Scientist: The target is a TRAM domain-containing protein: MVGELGRVTGTVGPGLVGEVIVRVRGGAEAFLAYPAEPGERIERGTVVMVTEYQPPRTVYVTSVYA

The starting minibinder is: QSIAIKVRTINEAAGGYLAARLNADGTLSMKAGDPEDADLSADEMLAQPGSMSMTLRDAVVELEQVLARTNFSPADRAKIEALIEEARRRLQ

Predicted structure:
Amino acid sequence: MVGELGRVTGTVGPGLVGEVIVRVRGGAEAFLAYPAEPGERIERGTVVMVTEYQPPRTVYVTSVYA
Amino acid sequence: QSIAIKVRTINEAAGGYLAARLNADGTLSMKAGDPEDADLSADEMLAQPGSMSMTLRDAVVELEQVLARTNFSPADRAKIEALIEEARRRLQ
């Protein structure tokens, strides 16, 4: 899970409940998402990398391409 | 019977939304939303592509984590807590 790429489908940021779709075994799955770096805001459509996984359905993410 | 809620996060900027529906089949669906989803109902948000579905056992864990990590109005917090309680009741 950590190190996988995903795409933001609900804005990720401080105080928000965000959402990403991540490619996993059996296809793409949605996860609740929070920023890996405090204060980071990542808009819908941005490619991210999973930096931490909080089972069962939450990830922490950071943008990949600045 | 299904039970759906829509709640709004509180922060310094425009808040986001979370929709959740406890489904009759023993699962719970969720969808996170942006401020532009303000006019959508919970069911409309959940109908969007990419909504997630999970077991009630997993849903309780996720909703408790949402409450721990995110701020809501007292009314919206109560909606989430009520959904958690109903999910626990169905798990018995």

Colleague: All the structures and changes in binding here come from prediction, not measurement.

Scientist: What does p.Thr9Gln do in the binder's first strand?

Colleague: It reduces predicted binding. Thr9 hydrogen-bonds to the backbone of target Gly15 and rests against Leu16. Glutamine keeps Leu16 but moves its hydrogen bond to target Val17, while binder Ala32 loses its packing against target Val17 and Glu19, which may be the cost. The starting design remains our reference.

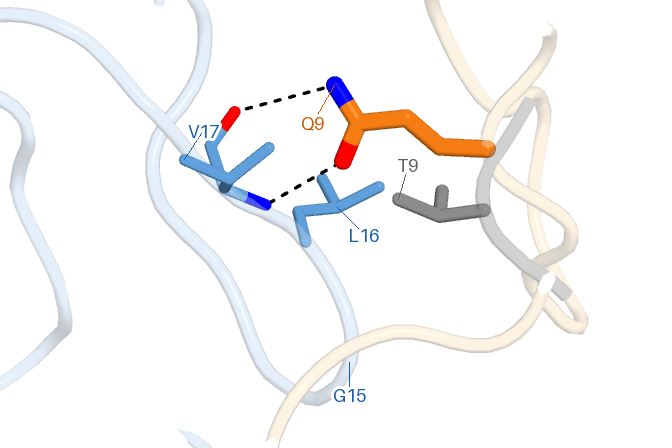
The p.Thr9Gln replacement, with the old side chain gray, the new one orange, and target Gly15, Leu16 and Val17 blue. These views use one predicted model apiece and draw its polar contacts as dashes; the text goes by what most predictions agree on, which may be fewer bonds.

Scientist: And p.Thr70Ala, in the loop after the second helix?

Colleague: Predicted binding is improved, and this mutant becomes the reference. Threonine lies against target Val17, whereas alanine only grazes the Gly15 to Val17 loop. Binder Asn11, Met30 and Met52 gain contacts with target Leu16, Leu32 and Arg57, respectively. A smaller side chain may let the surrounding surfaces settle together, although some hydrogen bonding is lost.

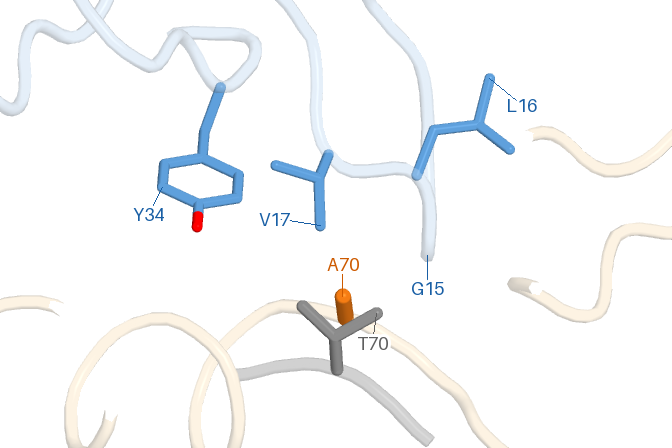
The p.Thr70Ala replacement beside target Gly15, Leu16, Val17 and Tyr34.

Scientist: What about p.Val61Ile/p.Val66Ile, within that helix?

Colleague: Predicted binding is essentially unchanged, so neither is kept. Both valines hardly reach the target, while Ile61 meets target Pro56 and Ile66 meets target Leu32. The added nonpolar contact brings no evident benefit here.

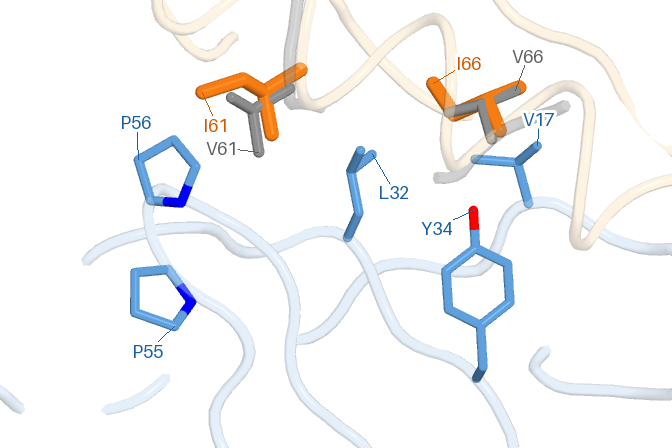
The p.Val61Ile/p.Val66Ile pair with target Val17, Leu32, Tyr34, Pro55 and Pro56.

Scientist: How does p.Thr9Gln/p.Asn71Leu fare, pairing strand and loop replacements?

Colleague: Predicted binding is greatly reduced, and the reference stands. Gln9 again bonds to the backbone of target Val17. Leu71 retains asparagine's backbone hydrogen bond with target Gly15 but no longer nestles against it. Leucine may fit this loop poorly, though the two effects cannot be separated.

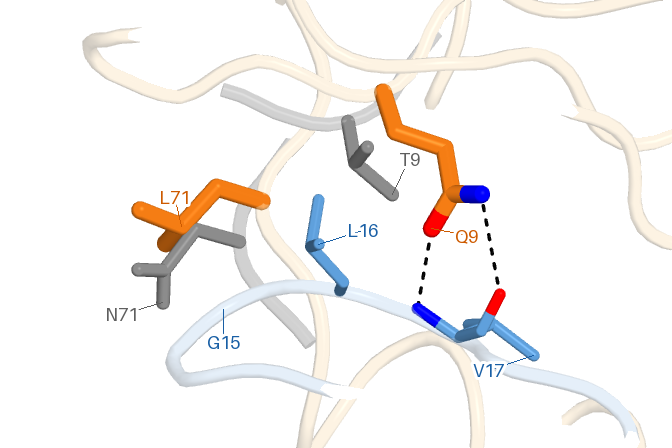
The p.Thr9Gln/p.Asn71Leu pair with target Gly15, Leu16 and Val17.

Scientist: What happens with p.Asp34Trp, in the loop after the third strand?

Colleague: It leaves predicted binding about the same, so Asp34 stays. Aspartate hydrogen-bonds to target Thr11 and forms a salt bridge with Arg44. Tryptophan instead lies across target Thr9, Gly10 and Glu19. Its broad ring may make up for the lost polar interactions.

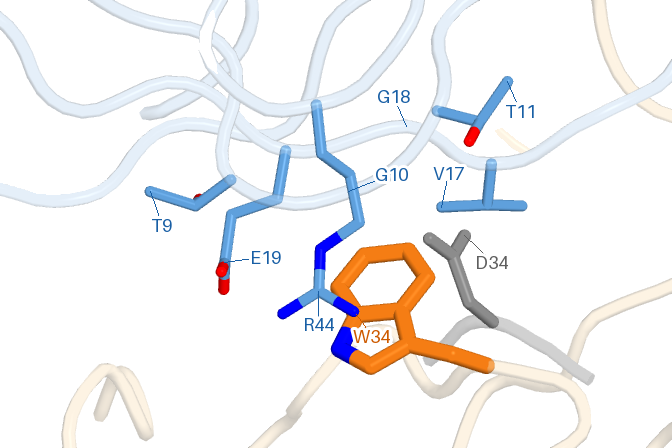
The p.Asp34Trp replacement among target residues including Thr9, Gly10, Thr11, Glu19 and Arg44.

Scientist: And p.Gln65Arg/p.Val66Ile, in the second helix?

Colleague: This pair improves predicted binding, and both are carried forward. Gln65 scarcely contacts the target, but the longer arginine lies along target Gln54 and hydrogen-bonds to the backbones of Gln54 and Pro55. Its guanidinium group suits such carbonyl oxygens. Ile66 adds hydrophobic packing against target Val17 and Leu32. This mutant alone cannot apportion the credit.

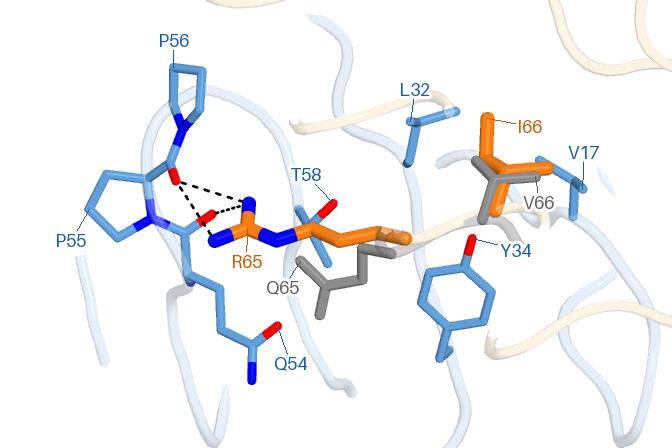
The p.Gln65Arg/p.Val66Ile pair with target residues including Val17, Leu32, Gln54 and Pro55.

Scientist: What comes of p.Ala14Gly/p.Met52Leu, in a loop and the fourth strand?

Colleague: Predicted binding is improved, making this the new reference. Where alanine made little contact, the Gly14 backbone hydrogen-bonds to target Arg41, and binder Ala13 also meets that arginine. Glycine's flexibility may allow this approach. Leu52 covers the same target residues as methionine: Glu19, Ala30, Phe31, Leu32 and Arg57. Either replacement could be responsible.

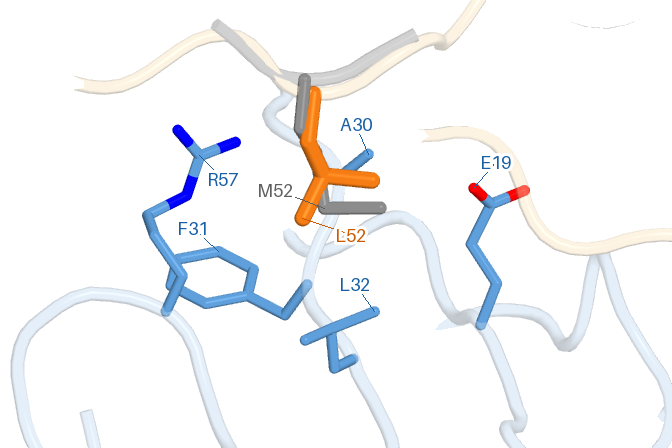
The p.Met52Leu replacement with target Glu19, Ala30, Phe31, Leu32 and Arg57.

Scientist: How about p.Lys31Arg/p.Glu62Phe, in the third strand and second helix?

Colleague: There is a large reduction in predicted binding, so both are dropped. Arg31 preserves lysine's salt bridge to target Glu19 but loses the packing. Phe62 cannot make glutamate's hydrogen bonds to target Thr58 and the Arg57 backbone, and it loses Pro56. Those missing bonds are a plausible cause, but the binder's loop contacts with target Arg41 disappear too.

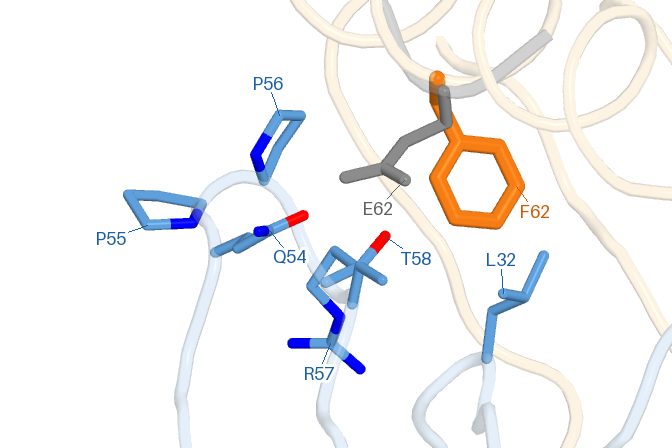
The p.Glu62Phe replacement with target Leu32 and Gln54 through Thr58.

Scientist: What does p.Arg65Lys/p.Ala70Thr do?

Colleague: Predicted binding is reduced, and the reference holds. Lysine still bonds to the backbones of target Gln54 and Pro55, but lacks arginine's packing against Gln54. Thr70 regains target Val17, while binder Thr9 and Asn11 lose target Leu16. That fits the earlier preference for alanine, though lysine may contribute.

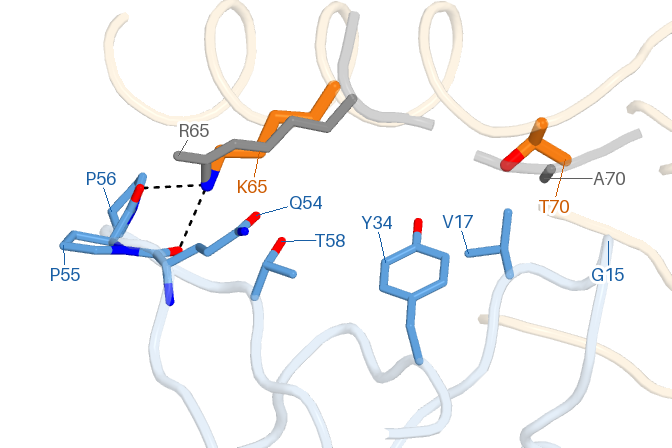
The p.Arg65Lys/p.Ala70Thr pair with target residues including Val17, Gln54 and Pro55.

Scientist: And the loop replacement p.Ala38Arg?

Colleague: Predicted binding is much the same, and Ala38 stays. Neither side chain makes lasting contact with the target, which probably explains the tolerance.

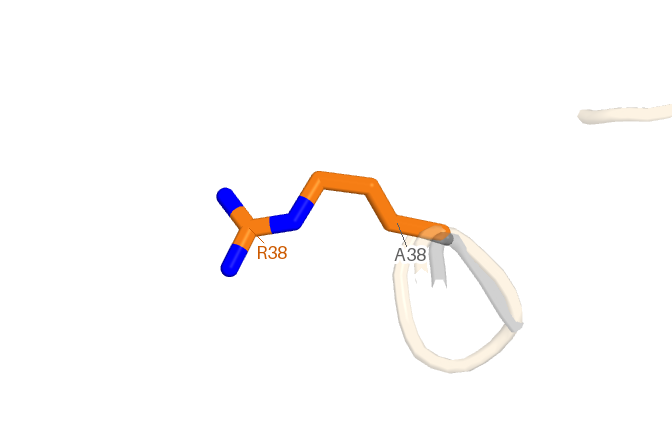
The p.Ala38Arg replacement, with no target residue near enough to draw.

Scientist: What about p.Arg65Gln by itself?

Colleague: That reduces predicted binding, so arginine is retained. Glutamine gives up the backbone hydrogen bonds to target Gln54 and Pro55, and binder Arg69 loses its bond to Gln54. Since binder Ile66 is still present, this isolates a contribution from Arg65.

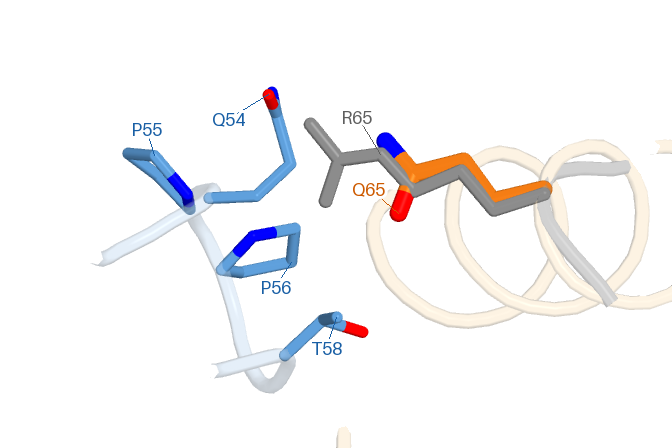
The p.Arg65Gln replacement beside target Gln54, Pro55, Pro56 and Thr58.

Scientist: How does p.Asp34Leu/p.Glu62Asp turn out?

Colleague: Predicted binding is sharply reduced, and neither is kept. Leu34 touches target Gly10 and Arg44 but forfeits the Thr11 hydrogen bonds and the Arg44 salt bridge. Binder Asp37 loses its bridge to Arg44 as well. The shorter Asp62 keeps glutamate's hydrogen bonds but not its packing against target Arg57. Since tryptophan is tolerated at position 34, lost charge there may not be the whole explanation.

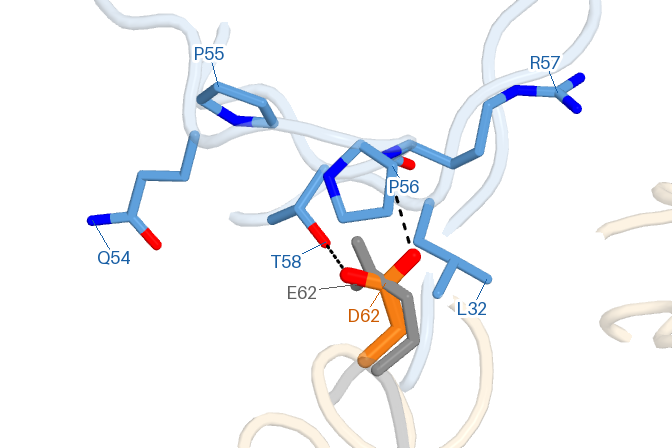
The p.Glu62Asp replacement with target Leu32 and Gln54 through Thr58.

Scientist: What does p.Thr9Gln do on the current reference?

Colleague: Here predicted binding is roughly unchanged, and Thr9 stays. Glutamine keeps the contact with target Leu16 and adds a bond to the Val17 backbone. Unlike in the starting design, threonine has no bond to target Gly15 to lose, which may explain the different outcome.

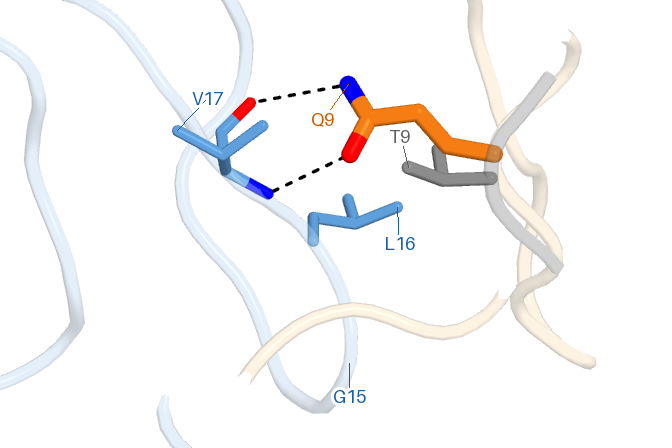
The p.Thr9Gln replacement beside target Gly15, Leu16 and Val17.

Scientist: And p.Asp58Leu, in the second helix?

Colleague: Predicted binding is reduced, so aspartate remains. Both residues rest against target Pro56, so the local contacts do not explain it. Farther away, binder Ala32 loses its hold on target Glu19, and binder Asp37 its salt bridge to target Arg44, suggesting an indirect effect.

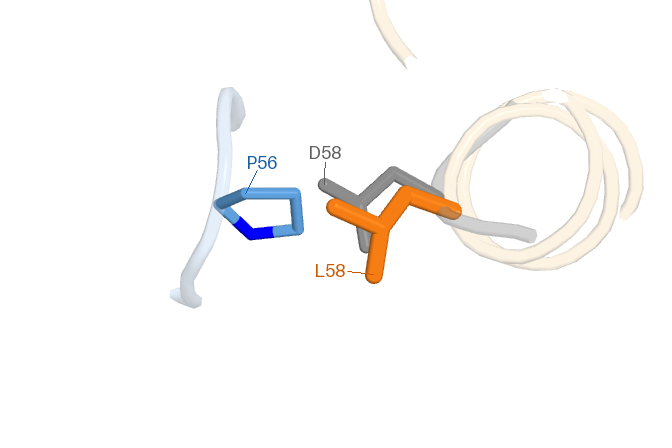
The p.Asp58Leu replacement beside target Pro56.

Scientist: What about p.Val61Ile alone?

Colleague: There is no appreciable change in predicted binding, and Val61 stays. Both side chains merely brush target Pro56, so the extra carbon seems to add little.

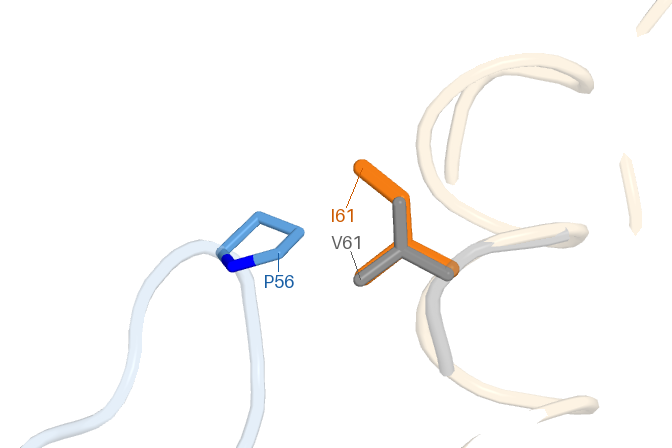
The p.Val61Ile replacement beside target Pro56.

Scientist: How does p.Ala70Gln fare?

Colleague: It reduces predicted binding, so alanine is kept. Glutamine reaches much further, touching target Gly15 and Val17 and bonding to the Leu16 backbone. However, binder Thr9 and Asn11 trade target Leu16 for Gly15, and Asn11 loses target Arg41. As with threonine, extra bulk here appears to disturb the neighboring contacts.

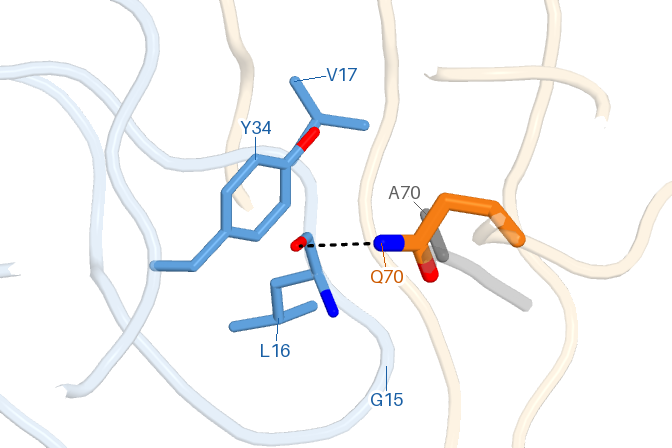
The p.Ala70Gln replacement with target Gly15, Leu16, Val17 and Tyr34.

Scientist: Which design is best overall?

Colleague: The one carrying p.Ala14Gly/p.Met52Leu/p.Gln65Arg/p.Val66Ile/p.Thr70Ala. Its predicted binding is greatly improved over the start, and its interface is modelled with confidence. Its sequence is: QSIAIKVRTINEAGGGYLAARLNADGTLSMKAGDPEDADLSADEMLAQPGSLSMTLRDAVVELERILARANFSPADRAKIEALIEEARRRLQ

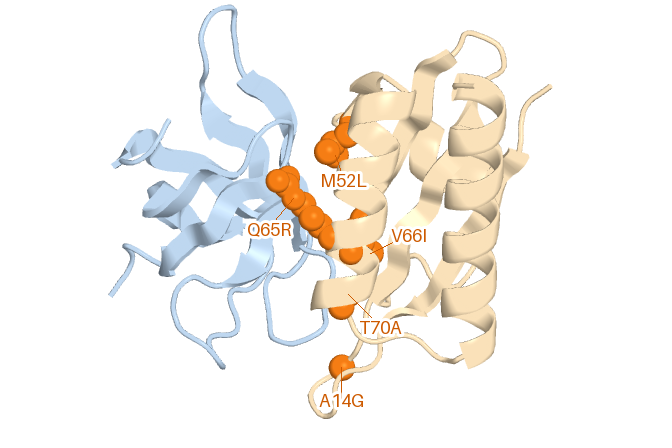
The whole final complex, with the target pale blue, the binder pale orange, and side chains that differ from the start as orange spheres.

Scientist: So what does this target want from a binder?

Colleague: The predictions most clearly favor a small alanine at binder position 70, beside the target's Gly15 to Val17 loop, and arginine at 65, reaching the backbone of target Gln54 and Pro55. They also favor a design with glycine at 14 near target Arg41, and hydrophobic leucine at 52 and isoleucine at 66 around target Leu32, though none of these is tested alone.

The favored design keeps binder Lys31 against target Glu19, an acidic loop against target Arg44, binder Glu62 against target Arg57 and Thr58, and binder Asn71 against target Gly15. The support for those comes from contacts and paired replacements, and position 34 also accepts tryptophan. The predictions argue against threonine or glutamine at 70, glutamine at 65 and leucine at 58, and for caution in making polar interface residues hydrophobic or adding a local contact at its neighbors' expense.